User: The target is thioredoxin from Kurthia: MSILHITNPQQINEQVATNKMVVLNFWATWCGPCRMFAEVLEQLDDNNDDIQVLKVNVDEHPEISEKFDVMGIPHTRVILNNSMYEPLVGHIPLEQLEPMLRSEIDGQ

The starting nanobody, numbered sequentially along its chain, is: QVQLQESGGGLVQAGGSLRLSCAVSGIIFSTYFMYWYRQAPGKQRELVAIIFPNGTTDYADSAKGRFTISRDNTKNTVYLQMDNLKPEDTAVYYCNAWDSVNDYWGQGTQVTVSS

This is the structural model for those sequences.
Amino acid sequence: MSILHITNPQQINEQVATNKMVVLNFWATWCGPCRMFAEVLEQLDDNNDDIQVLKVNVDEHPEISEKFDVMGIPHTRVILNNSMYEPLVGHIPLEQLEPMLRSEIDGQ
Amino acid sequence: QVQLQESGGGLVQAGGSLRLSCAVSGIIFSTYFMYWYRQAPGKQRELVAIIFPNGTTDYADSAKGRFTISRDNTKNTVYLQMDNLKPEDTAVYYCNAWDSVNDYWGQGTQVTVSS
């Protein structure tokens, strides 16, 4: 799967409707921890065909960030079975993130 | 002309339930993200719940487990089922329709929860 950079919220709605899990990440170029987390998200997407990663640049799309109640970055929302999970804030190593997400998918 | 009309507000005792409705006209409802917001006196407006065009939902922490947002695209209506109401839920509740270009708001409906 390729990571998708979101320019409008209809893309989020479409991807949620067509993928088992969506990982929606809010980031900005000035955000140091976002760079580290971007590497984690690339590996997550590469390793998992049933997880679609979406990225929203908060500087380019502040209106999307506001409507999703984003207060700080990196901010990540996991969407599975038409439900958004609690926000994940900050950098999370792949060895923590991937098993957590696999557990949620496999428990479905 | 775009109209969002909230209804179902009122006075309820703590622990009670209310169901808010928002009837929408003048847009292609099925393509809009629908929201409930609330504003208590002297406080900033806060998000309560979101429902995507496809039915995916999200809730503020204060609403999780007690409130349920739903939509009926055949009736152009979004709902907020509010259970186990608390005095802290007292506010004007606003319906909001958003598609990234347009941002439409209802006039609000008062919910008052007495102890």

Expert: Every structure and change in binding here comes from computer prediction, with nothing measured at the bench.

User: Could p.Gly55Leu cost the binder some of its grip on the target?

Expert: No, the predicted grip stays about the same. Glycine and leucine alike only graze target Asn82 from this CDR2 position, although binder Phe52 loses contact with target Ile12. The starting design remains the reference.

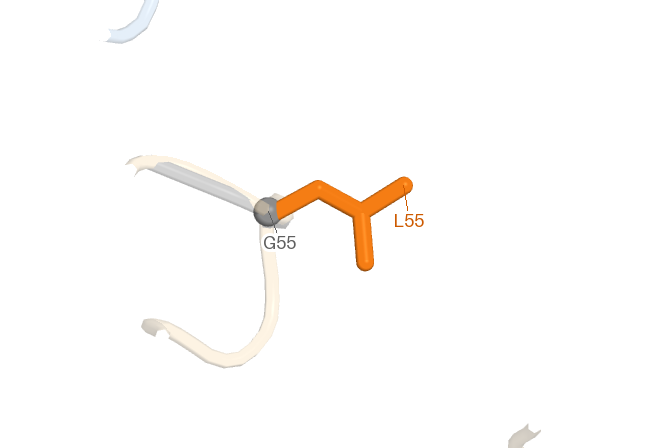
The p.Gly55Leu site, with old side chains gray, new ones orange and target residues blue throughout the close-ups, though none is near enough to draw here. Throughout, dashed lines are the polar contacts of just the one model drawn; the text goes by what most predictions agree on, which may be fewer bonds.

User: Is p.Ile50Glu harmful or helpful to the complex?

Expert: Very harmful, by prediction. Ile50 in CDR2 only brushes target Lys67, and with glutamate no reliable pose emerges. A charge may be poorly tolerated in place of this hydrophobic side chain, even with a lysine nearby.

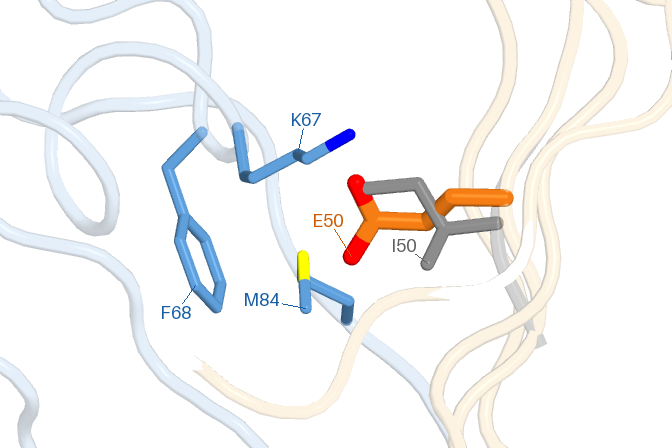
The p.Ile50Glu site with target Lys67, Phe68 and Met84.

User: Would the p.Asn54Gly variant bind better or worse than the reference?

Expert: Better, in the model, so it becomes the reference. Asn54 in CDR2 packs against and hydrogen bonds to Asn13 on a target helix. Glycine keeps only the bond from its own backbone, while binder Phe52 gains contact with Asn13. Dropping the side chain may let the loop settle more comfortably.

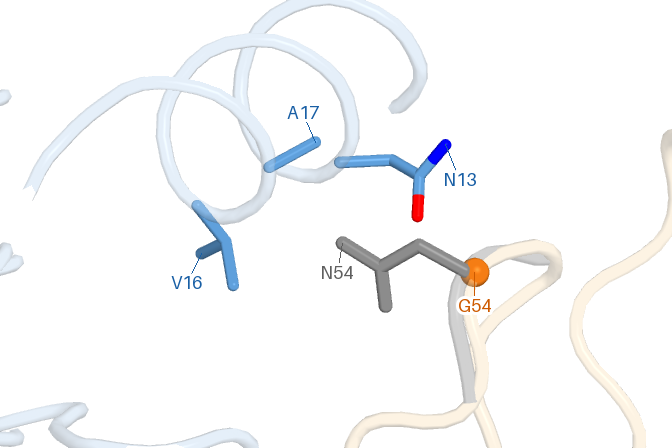
The p.Asn54Gly site with target Asn13, Val16 and Ala17.

User: Give me a call on p.Ser100Gly: keep, cut, or indifferent?

Expert: Keep; predicted binding improves, and the reference now carries both glycines. Ser100 in CDR3 rests against target Pro9, which glycine hardly reaches, but binder Asp99 gains a backbone hydrogen bond to target Gln10. Extra room or flexibility plausibly allows that bond.

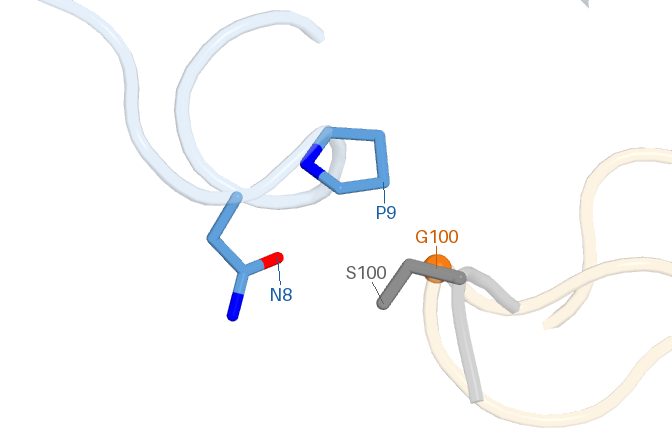
The p.Ser100Gly site with target Asn8 and Pro9.

User: Would p.Gly54Asp likely compromise the binder's hold?

Expert: Yes, the predicted hold is far weaker. Gly54 bonds through its backbone to target Asn13, whereas the aspartate variant has no dependable pose. A charged side chain probably sits badly so close to the helix.

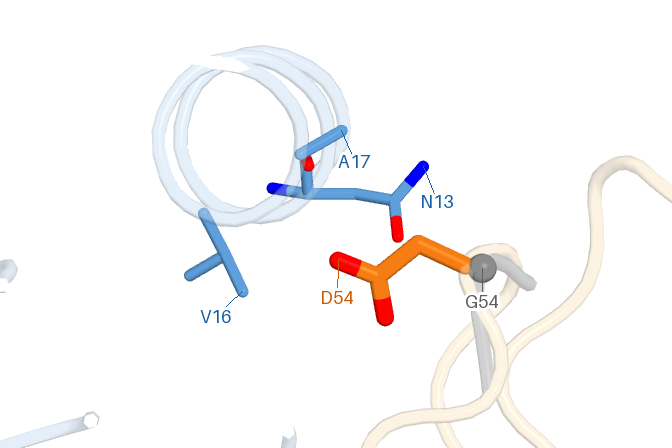
The p.Gly54Asp variant overlaid on the reference pose, with target Asn13, Val16 and Ala17.

User: Could p.Thr56Tyr boost predicted affinity for the target?

Expert: No, it is predicted to reduce binding sharply. In the reference, Thr56 of CDR2 hydrogen bonds to Asn82 and lies against Asn82 and Ser83 in a target loop. With tyrosine the complex cannot be placed confidently, suggesting that the ring is too bulky.

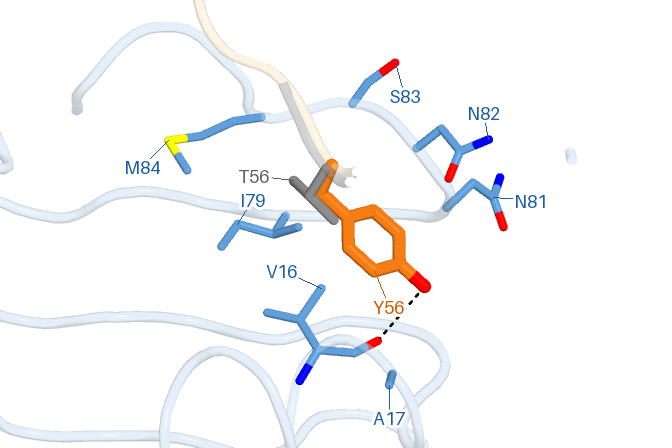
The p.Thr56Tyr site with nearby target residues, including Val16, Ile79, Asn82 and Met84.

User: Could p.Thr56Phe loosen the binder's grip?

Expert: Yes, the modelled grip loosens greatly. Phenylalanine spreads its packing to target Val16, Ile79 and Met84, but threonine's hydrogen bond goes, as do the backbone bonds from binder Thr57 to target Asn82 and Met84. A ring here seems to pry the backbones apart, which could also explain the tyrosine result.

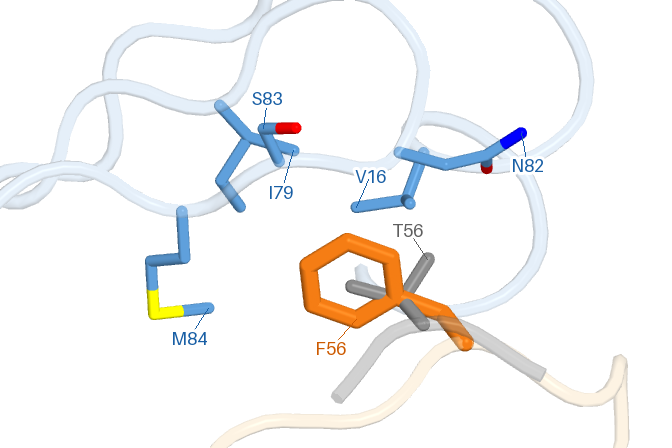
The p.Thr56Phe site with target Val16, Ile79, Asn82, Ser83 and Met84.

User: Does p.Asp99Gln help or harm the complex?

Expert: It harms the predicted complex badly. This CDR3 position loses its backbone bond to target Gln10 and merely skims Pro9 and Gln10. Binder Trp98 trades target Glu63 for Phe68, and binder Phe52 leaves target Asn13. The longer, neutral side chain appears to shift how the binder sits.

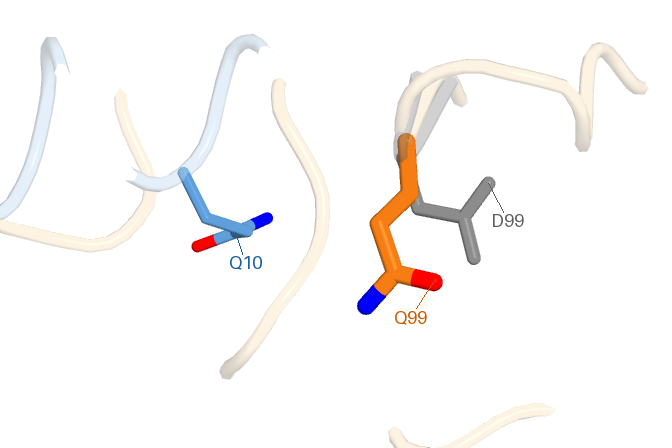
The p.Asp99Gln site with target Gln10.

User: Would p.Tyr35Pro bind better or worse than the reference?

Expert: Far worse, as computed. Tyr35 in CDR1 leans on target Lys67 and hydrogen bonds to its backbone. Proline scarcely reaches that lysine, and binder Thr56 loses contact with target Ser83. Besides lacking the ring and hydroxyl that tyrosine offers, proline may distort the binder's strand.

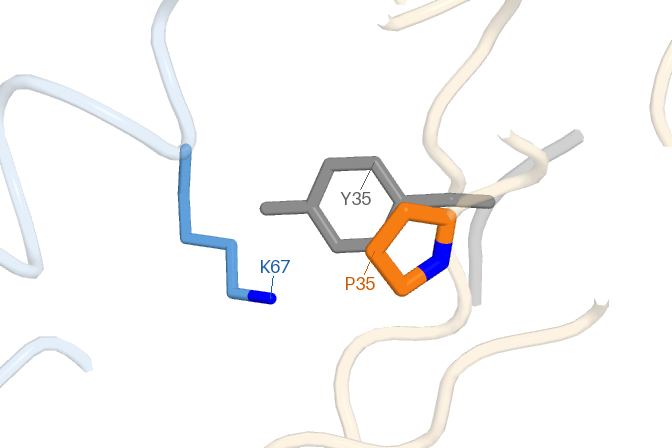
The p.Tyr35Pro site with target Lys67.

User: What is your call on p.Asn96Tyr: keep, cut, or indifferent?

Expert: Cut; predicted binding worsens. Asn96 in CDR3 hydrogen bonds to target Lys67. Tyrosine only packs against it, and the salt bridge from binder Asp103 to that lysine disappears. Lys67 seems to need polar partners for its charged tip more than another ring.

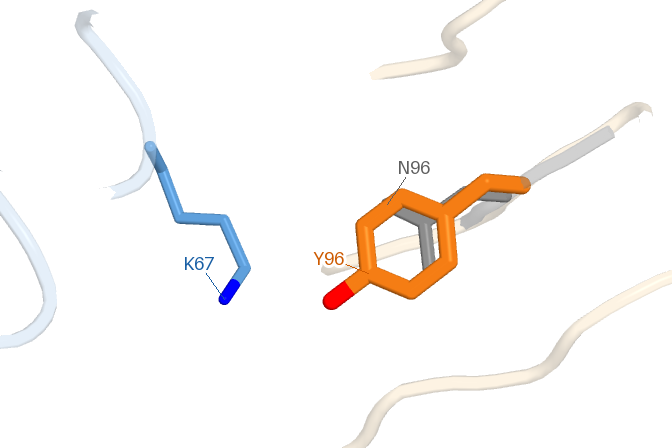
The p.Asn96Tyr site with target Lys67.

User: Is p.Pro53Tyr likely to compromise the hold?

Expert: Yes, severely, in the prediction. Pro53 in CDR2 nestles against target Asn13, which tyrosine only grazes. Binder Phe52 gains target Val16, but the binder loses the bonds from Gly54 to target Asn13 and Thr57 to target Asn82, plus Thr56's contact with target Ser83. Proline probably keeps this loop in shape.

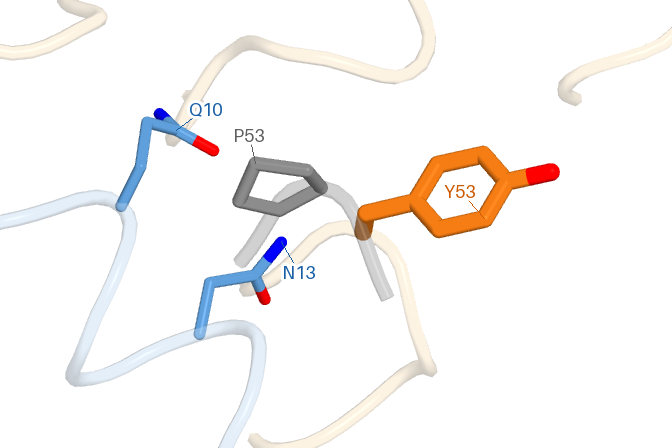
The p.Pro53Tyr site with target Gln10 and Asn13.

User: Could p.Asp58Ser raise the computed affinity?

Expert: Yes, it is expected to boost binding, and it joins the glycines in the reference. At this CDR2 position, a salt bridge to Arg77 on a target strand becomes a hydrogen bond, and packing on target Met84 persists. Binder Phe52 loses target Asn13. These contacts don't explain the gain, though a neutral residue may be easier to bury beside methionine.

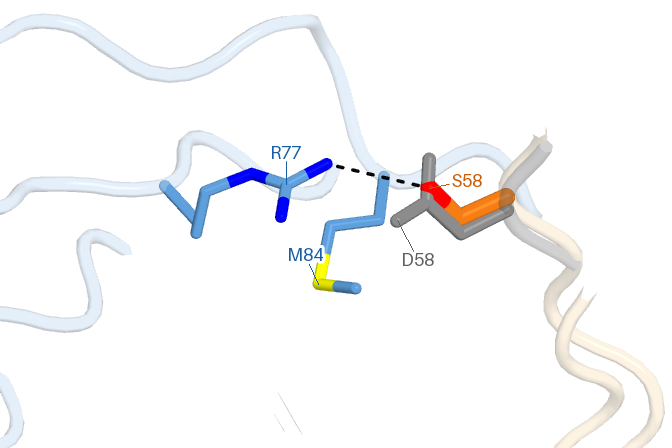
The p.Asp58Ser site with target Arg77 and Met84.

User: Could p.Gly54Tyr cost the binder some grip?

Expert: Yes, the predicted grip loosens. Tyrosine retains the backbone bond to target Asn13 and adds packing on Asn13 and Ala17. That extra contact apparently fails to make up for losing glycine's small size or flexibility.

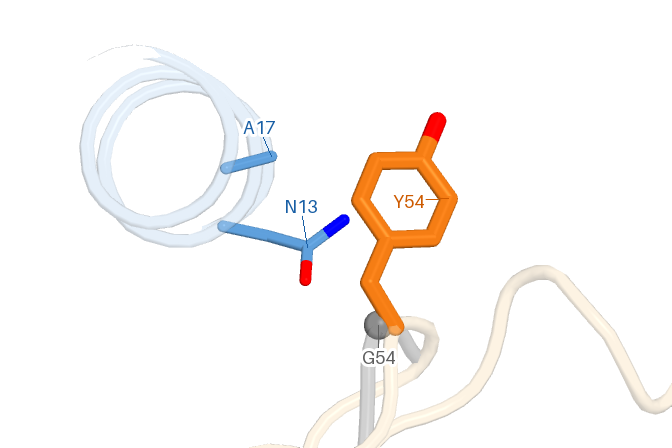
The p.Gly54Tyr site with target Asn13 and Ala17.

User: Is p.Thr57Ser harmful or helpful?

Expert: Neither; it is roughly neutral in the model, and the reference keeps threonine. Both residues pair their CDR2 backbone with that of target Asn82 and Met84, so threonine's methyl group seems to matter little.

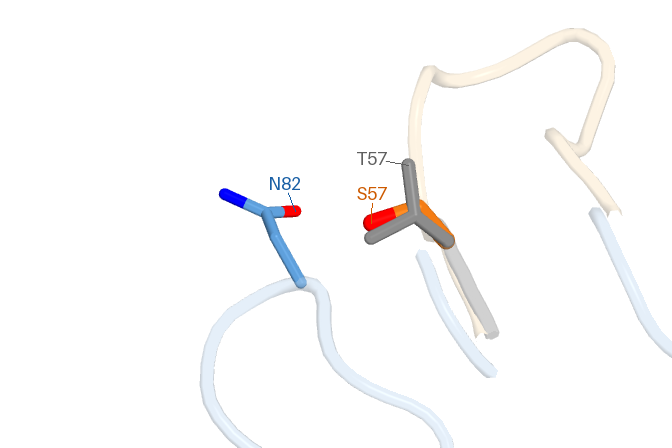
The p.Thr57Ser site with target Asn82.

User: Would p.Gly54Pro bind better or worse than the reference?

Expert: Much worse, by prediction. Proline touches target Asn13, as binder Phe33 now does, but the backbone bond is gone. Binder Leu47 and Trp98 also lose target Asp69 and Glu63, respectively. Proline has no amide hydrogen and restricts the backbone, and either could matter where glycine outperforms every alternative tried.

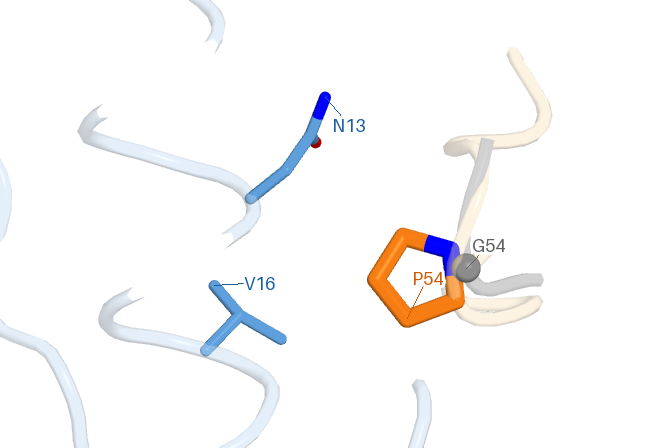
The p.Gly54Pro site with target Asn13 and Val16.

User: Keep, cut, or indifferent on p.Asp99Asn?

Expert: Cut; computed binding worsens. The backbone bond to target Gln10 survives, so the contacts offer no explanation. Since asparagine and glutamine both fall short, aspartate's negative charge may matter, with glutamine's extra length perhaps adding to its larger penalty.

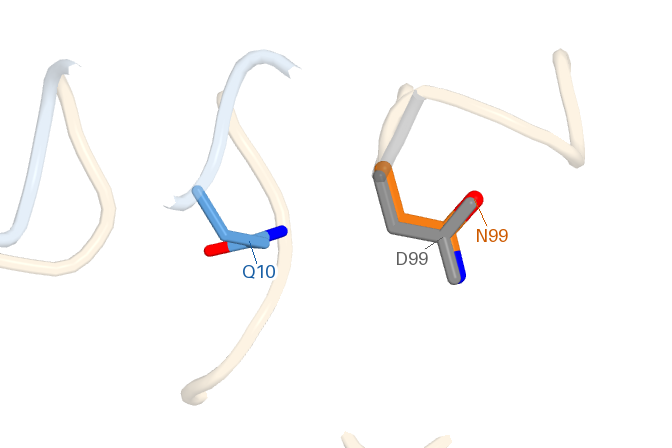
The p.Asp99Asn site with target Gln10.

User: Would p.Gly100Leu likely compromise the hold?

Expert: Yes, the expected hold is far weaker. Glycine sits just within reach of target Pro9, and leucine yields no trustworthy pose. With glycine ahead of serine and leucine far behind, this CDR3 position appears to have little room for a side chain.

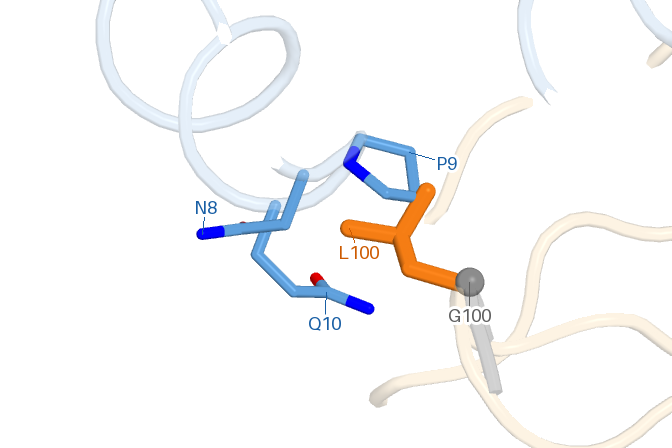
The p.Gly100Leu variant overlaid on the reference pose, with target Asn8, Pro9 and Gln10.

User: Could p.Pro53His boost the modelled affinity?

Expert: No, predicted binding drops steeply. Histidine keeps proline's packing on target Asn13 and adds hydrogen bonds to Gln10 and Asn13, but binder Gly54 loses its backbone bond to Asn13. Tyrosine breaks that bond too, supporting the idea that proline positions its neighbour.

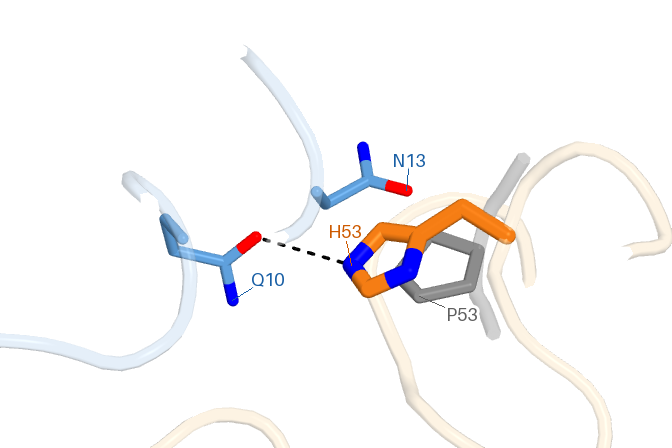
The p.Pro53His site with target Gln10 and Asn13.

User: Which design comes out best, and what does this target want from a binder?

Expert: The best candidate carries p.Asn54Gly/p.Asp58Ser/p.Ser100Gly. It has a confidently modelled interface and is predicted to bind far better than the start. Its sequence is: QVQLQESGGGLVQAGGSLRLSCAVSGIIFSTYFMYWYRQAPGKQRELVAIIFPGGTTSYADSAKGRFTISRDNTKNTVYLQMDNLKPEDTAVYYCNAWDGVNDYWGQGTQVTVSS

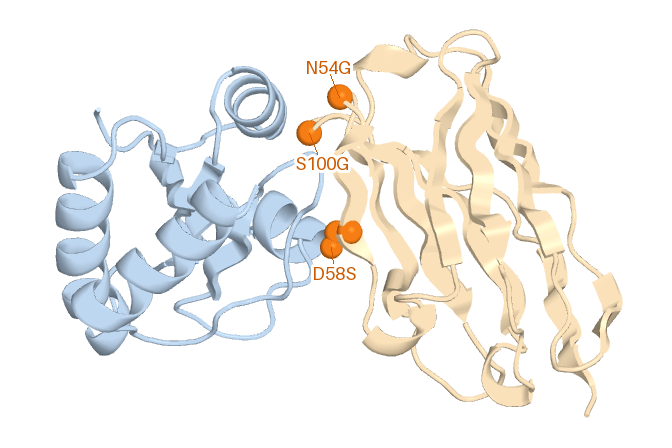
The whole final complex, with the target pale blue, the binder pale orange and the side chains that differ from the start as orange spheres.

The predictions favor compact loops that bring the binder's backbone close to the target. In CDR2, that means Pro53 and Gly54 against target Asn13, a small Thr56 beside target Asn82, and threonine or serine at 57 pairing with the backbone of target Asn82 and Met84. Neutral Ser58 suits target Arg77 and Met84. In CDR3, they favor Asp99, whose backbone bonds to target Gln10, and Gly100 beside target Pro9.

Target Lys67 is best served by binder Tyr35 along its side, with Asn96 and Asp103 as polar partners. Hydrophobic packing comes from binder Phe33 on target Pro9, binder Phe52 on target Phe68, Ile79 and Met84, and binder Trp98 on target Pro9, Glu63, Ile64 and Lys67, although no candidate tests those aromatics.

The predictions argue against bulk at binder positions 53, 54, 56, 96 and 100, negative charge at 50 or 54, proline at 35 or 54, and neutral amides at 99. Added contacts do not pay off in these models when they come at the expense of backbone hydrogen bonds.